The target is a ribosomal-protein-alanine acetyltransferase from Rhodobacterales. The site consisted of a helix, parts of several strands and the surrounding loops, where acidic residues lay among aromatic and small nonpolar ones.

Target sequence: MTRIHVRPGRPFDAGAMAALLNAIIARGGSTAFTTPVTGDVLRDWMAAGDAWHVAEQDGDVIGFQWVGPHADLPADTCDIATFVALDRHGLGVGSALFDASRRAARDRGYRFIVAVIRADNAGGLAYYGSRGFEITRHLPSQRLDDGTTVDKVLTSYRL

The starting design was a minibinder of 64 residues with four helices: MKKITLRQALVFAMKNGISLEDLEKPEGRARFRKKAEAMKKKHGKDFDVDIDELIELYKKLLAQ

Co-folded model of the target and the binder:
């Protein structure tokens, strides 16, 4: 059985991460992003100092996760986003990523991790719930980057 | 205080649900500036970029 290896994201991962994210965006329904991004955009974003981790299997990036600040969250609270390749669900990728992200968030002095996810994203709700996140707010009519709106929920994890 | 690139500001806008159409209106510009100020105050990240340049970058991303 091939092991999943989690490590910090590096600039050379940006192309693979963009491809993975863009495939998820194209599928629709599970992310708040609506506009595909380039590797250059992700590489510059990674340089901003947020905590990024990638999951590898057989030399392939099959998932990534980041934690970092958000304008709408308190200073002691970081935002989290998780992306796993559509054909690699059920392998423990998200769990391995979260172990690393939780450690990084704690080391940076955060007290809470918050996922703000689409209310219709049942898979995301189940994932964060299984990690110990609890829904604390419902957020109706939240704007996406294409100007449309969706309902979201805010789930929180205490560090 | 860490310098923020236009590409970083683009993702920041997207994460905050600020569309290209929003940035082309005074209300959307104001919302971007408010979010940017919040990040500067809470986290020392200065997203105060030239919004006209950000608009052009956003257009290029959407056109590809």
């Amino acid at each position: 059985m091939t092991r999943i290896h989690v490590r910090p994201g590096r600039p050379f991962d940006a192309g693979a991460m963009a491809a993975l994210l863009n495939a998820i965006i194209a599928r629709g329904g599970s992310t708040a992003f609506t506009t595909p991004v380039t590797g250059d955009v992700l590489r510059d974003w990674m340089a901003a100092g947020d905590a990024w981790h990638v999951a590898e299997q057989d030399g392939d990036v099959i998932g990534f996760q980041w934690v970092g600040p958000h304008a709408d969250l308190p200073a002691d609270t970081c935002d989290i986003a998780t992306f796993v390749a559509l054909d690699r669900h059920g392998l423990g990728v998200g769990s391995a990523l979260f172990d690393a992200s939780r450690r990084a968030a704690r080391d940076r002095g955060y007290r809470f991790i918050v996922a703000v996810i689409r209310a219709d994203n049942a898979g995301g709700l189940a994932y964060y719930g299984s990690r110990g996140f609890e829904i604390t707010r419902h957020l109706p009519s939240q704007r996406l980057d294409d100007g449309t709106t969706v309902d979201k929920v805010l789930t929180s994890y205490r560090l | 205080m860490k310098k923020i690139t236009l590409r970083q500001a683009l993702v920041f806008a997207m994460k905050n649900g600020i569309s290209l159409e929003d940035l082309e209106k005074p209300e959307g510009r104001a919302r971007f500036r408010k979010k940017a100020e919040a990040m500067k105050k809470k986290h020392g990240k200065d997203f105060d970029v030239d919004i006209d340049e950000l608009i052009e970058l956003y257009k290029k991303l959407l056109a590809q």

All structures and binding effects described here were computed, and experiments would be needed to confirm them.

Trial 1 made F12I+M14H in the binder's first helix, and predicted affinity fell sharply. F12 had rested on target A71, and M14 on target F33, T35 and D145. The variant could not be placed reliably, so its contacts offered no explanation, and neither mutation could be singled out.

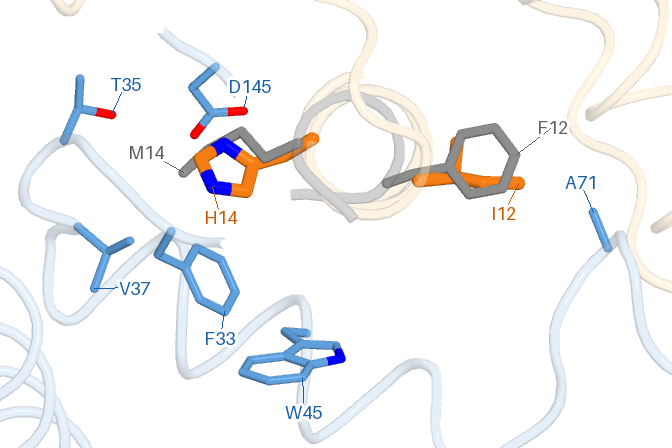
F12I+M14H, with old side chains in gray, new ones in orange and target residues, including F33, T35, A71 and D145, in blue. In every panel, a dashed line is a polar contact in that particular model; only those that persist from model to model count as bonds in the text.

Trial 2 applied N16H+L61Q to the starting design, and predicted affinity rose. Where N16 had only grazed the target, H16 lay against target H70 and A71, hydrogen bonding to H70 and the A71 backbone. Q61 largely gave up the leucine's packing against target T35. The histidine therefore seemed the likelier contributor, though it was not tested alone. Both mutations were carried forward.

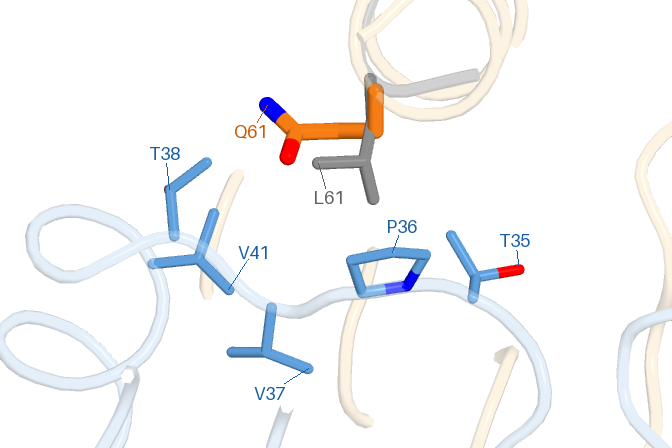
L61Q beside target T35, P36, T38 and V41.

With R7S+S19G in trial 3, predicted affinity stayed about level. Serine replaced the arginine's salt bridge to target D44 with a hydrogen bond, while glycine lost the packing against target D146. The salt bridge appeared dispensable, but the pair was not kept.

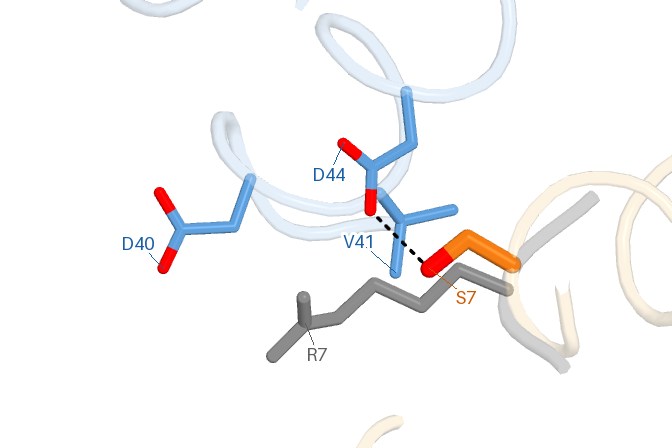
R7S with target D40, V41 and D44.

Trial 4, F12L+M39R, brought a fall in predicted affinity. L12 lost the phenylalanine's contact with target A71, and R39 reached target P69 and A71 but no longer H70. Binder H16 also exchanged its hydrogen bonds for one to target D72, suggesting a disturbed fit along this loop.

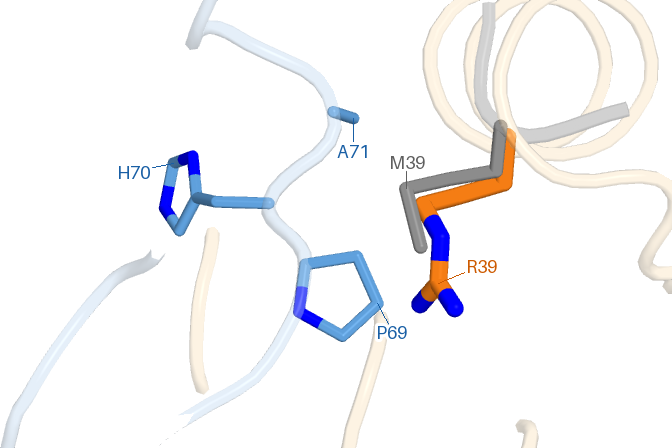
M39R with target P69, H70 and A71.

Trial 5 introduced H16R+M39V, and predicted affinity fell steeply. Both original residues had lain against target H70 and A71. No dependable pose emerged, so damage to that shared patch was only an inference.

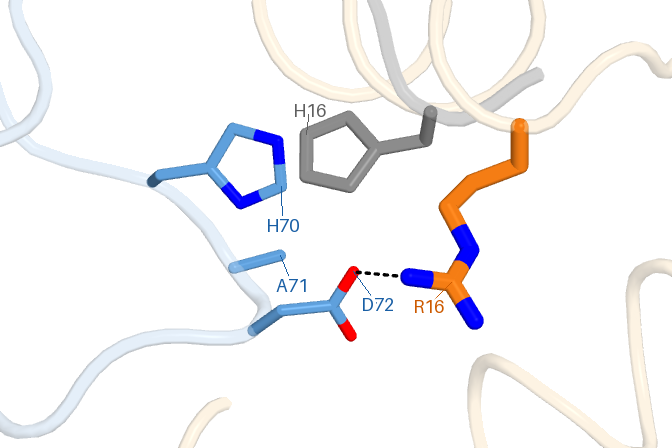
H16R near target H70, A71 and D72.

K45Y, in trial 6, left predicted affinity essentially unchanged and was not retained. Tyrosine preserved the hydrogen bond to the target's A48 backbone and the contact with its P69, but lost the salt bridge to its D50. That charge pair may have added little, or the ring may have compensated.

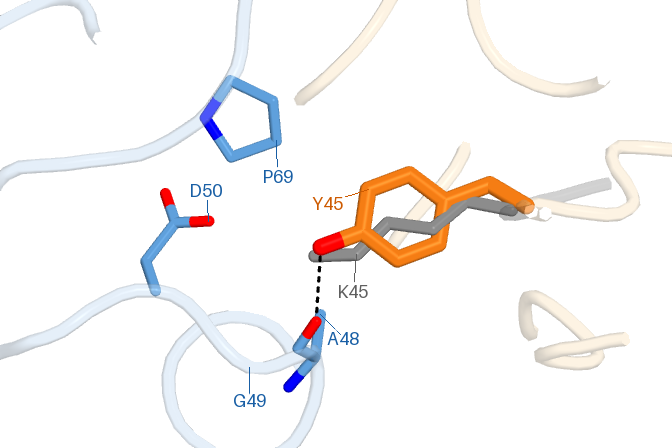
K45Y among target A48, D50 and P69.

Trial 7 combined K2W+H16Y+K45V, and predicted affinity fell. W2 and V45 lost the lysines' hydrogen bonds to the target backbone at A47 and A48, respectively. Y16 kept the histidine's packing but not its bond to target H70. Any of these polar losses could have contributed.

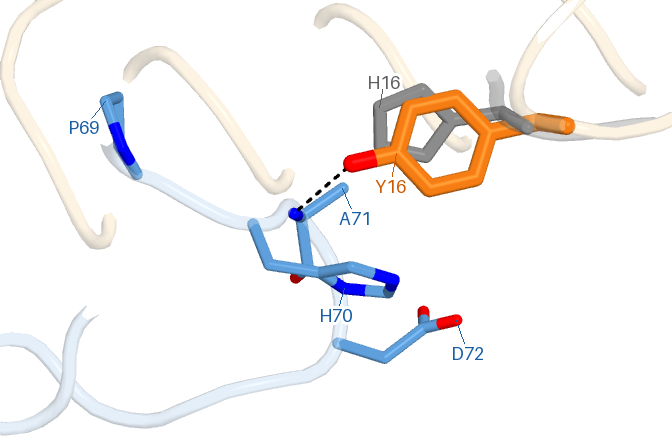
H16Y beside target P69, H70, A71 and D72.

After V11G+H16K+K42F in trial 8, predicted affinity fell heavily. V11 had touched target W45, while H16 and K42 had hydrogen bonded to the target loop around A71. Glycine removes a packing surface and tends to destabilize helices, but without a credible model of the complex, the cause remained open.

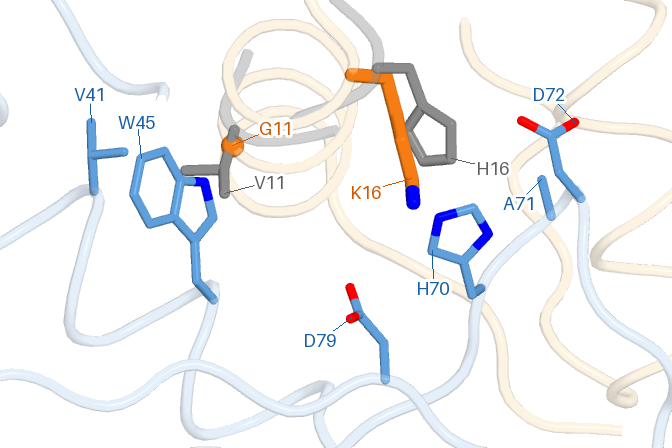
V11G+H16K with target V41, W45, H70 and A71.

Trial 9 tested R7L alone, and predicted affinity fell. Leucine stayed against target D40 and D44 but lost the salt bridge and the contact with target V41. Since serine had been tolerated, the cost probably came less from losing the charge than from setting a bulky nonpolar group against carboxylates.

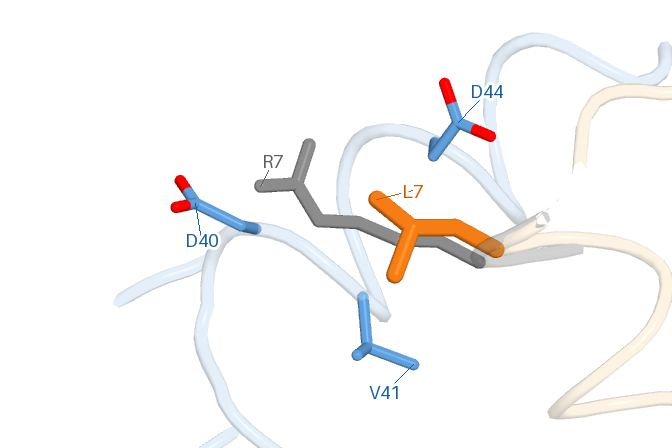
R7L beside target D40, V41 and D44.

Trial 10 made R7G+K15R+K42R, and predicted affinity rose. G7 had little contact with the target. R15 kept the lysine's aromatic packing and salt bridge to target D79, adding a hydrogen bond to the target's P69 backbone. R42 bonded to the target backbone at A71 and D72 instead of A71 and L73, and binder H43 gained bonds to it at H70 and L73. Better backbone recognition plausibly helped, though no mutation was isolated. This became the best design so far.

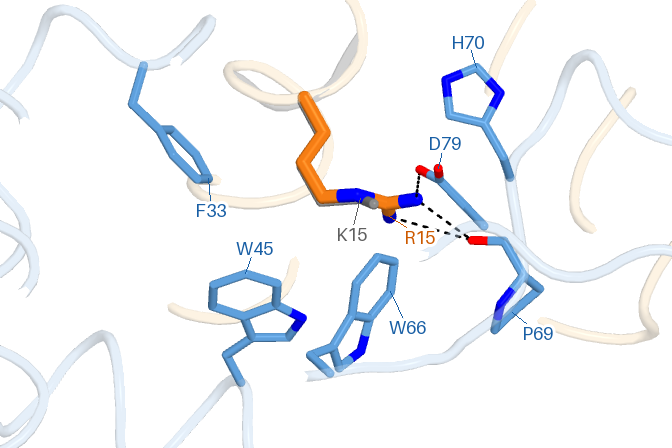
K15R among target F33, W45, W66, P69 and D79.

With R15Q in trial 11, predicted affinity rose, and the mutation was kept. Glutamine still lay against target F33 and W66 but gave up the interactions with W45, P69 and D79. Binder M14, L57 and Y58 gained contacts with target V37, V41 and T35, respectively. A smaller, neutral side chain may have been easier to bury among aromatic rings, letting its neighbors settle closer.

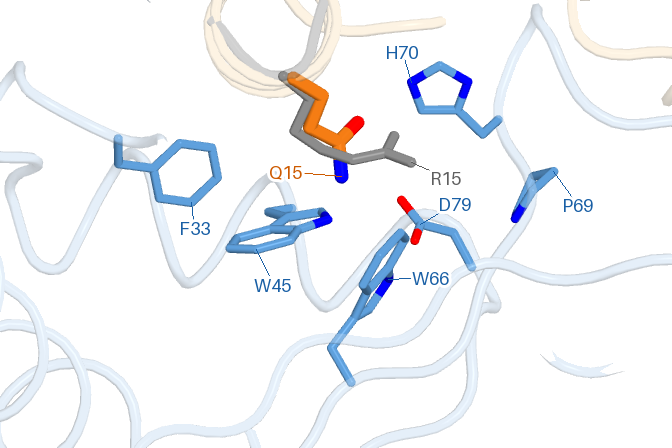
R15Q with target F33, W45, W66 and D79.

Trial 12 tried H43Y+Y58F+Q64R, and predicted affinity fell. Y43 lost the histidine's bonds to the target backbone at H70 and L73, and F58, lacking a hydroxyl, lost the bond to the target's D145 backbone. New contacts, including R64 against target T38, apparently did not make up the difference.

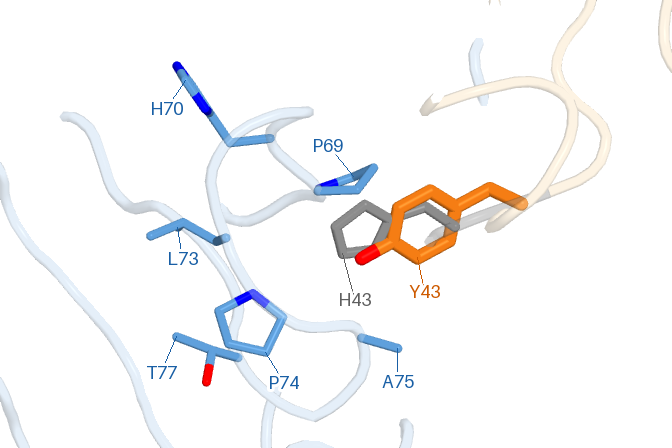
H43Y near target P69, H70, L73 and A75.

For M14I in trial 13, predicted affinity held about steady. Isoleucine covered target F33, T35 and D145 as methionine had, but did not reach V37. The patch seemed to accept either nonpolar shape, and methionine stayed.

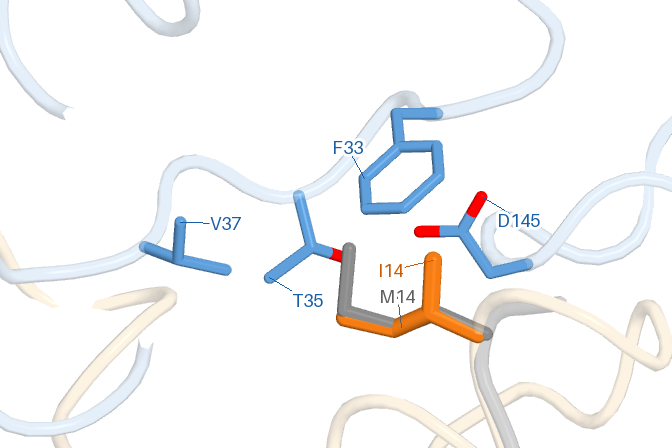
M14I with target F33, T35, V37 and D145.

Trial 14, Q8L+L10Y+K35N, produced a fall in predicted affinity. L8 lost the hydrogen bond to the target's D44 backbone, N35 lost the salt bridge to target D72, and binder H16 lost its hydrogen bonds. These losses may have outweighed the new contacts of Y10 with target T35 and the P36 backbone.

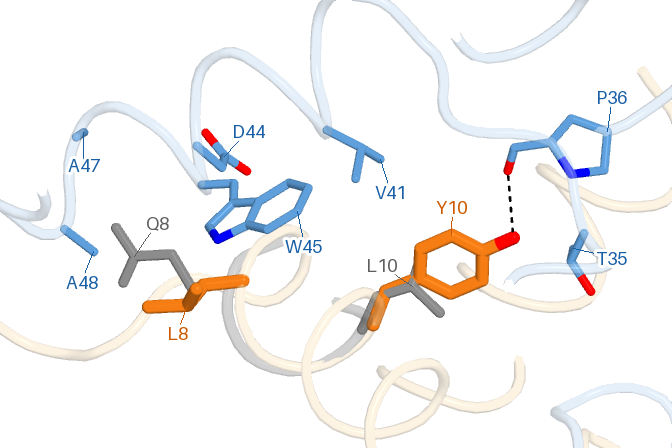
Q8L+L10Y among target T35, P36, V41, D44 and W45.

In trial 15, H16Y+L57I made predicted affinity fall far below that of the best design so far. Y16 again lacked the hydrogen bond to target H70, and I57 lost the leucine's contact with target V41. Each loss had been tolerated separately, in trials 3 and 13, so the contacts did not readily explain so large a fall.

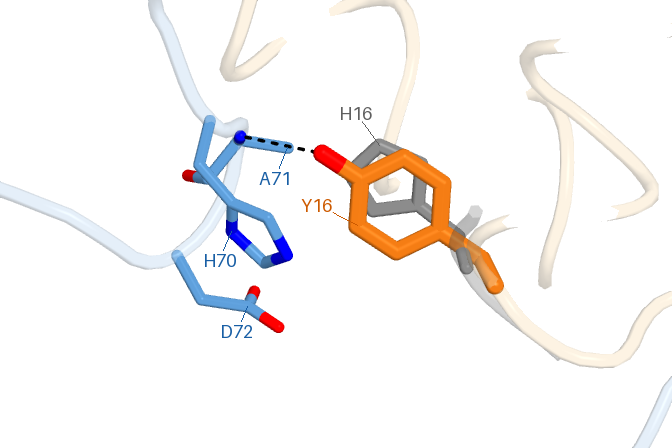
H16Y with target H70, A71 and D72.

Trial 16 paired F12L+L62F, and predicted affinity fell. Both positions behaved much as before, with L12 brushing target A71 and F62 resting on target T35. The cost may have been indirect, since binder H16 and Y58 lost their hydrogen bonds to the target.

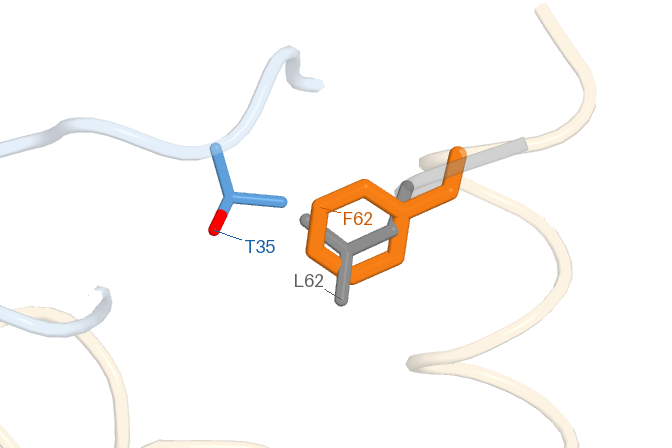
L62F beside target T35.

The best design overall came from trial 11 and carried R7G+K15Q+N16H+K42R+L61Q. Its predicted affinity had risen far above the starting design's, and its interface was modelled with confidence.

Final sequence: MKKITLGQALVFAMQHGISLEDLEKPEGRARFRKKAEAMKKRHGKDFDVDIDELIELYKKQLAQ

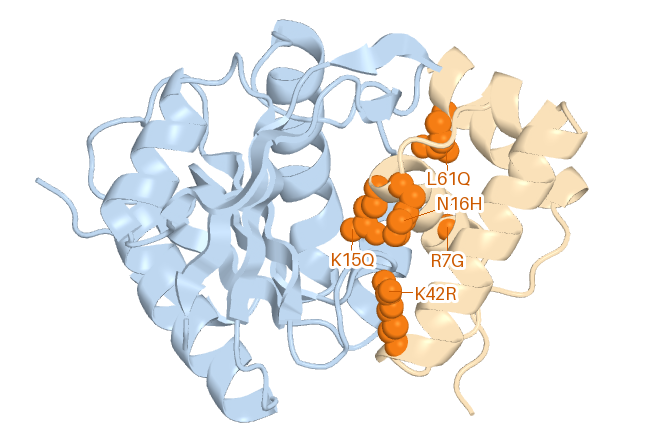
The final complex, with the target in pale blue, the binder in pale orange and side chains that differ from the start as orange spheres.

The predictions favored a binder that gripped the target loop from P69 to A75 through hydrogen bonds, many of them to the backbone. Binder H16, H43 and R42 supplied these, with M39 packing alongside and K35 pairing with target D72. Around target F33, W45 and W66, the favored binder residues were nonpolar V11, methionine or isoleucine at position 14, and neutral glutamine over arginine at 15. Binder Q8 and Y58 bonded to the target backbone at D44 and D145, while L57 covered target V41.

Salt bridges from binder positions 7, 15 and 45 appeared optional. The predictions disfavored leucine at position 7, beside the target's acidic residues, where small side chains were accepted. They also disfavored every combination that replaced binder F12, H16, M39 or H43, although none of these residues was changed alone.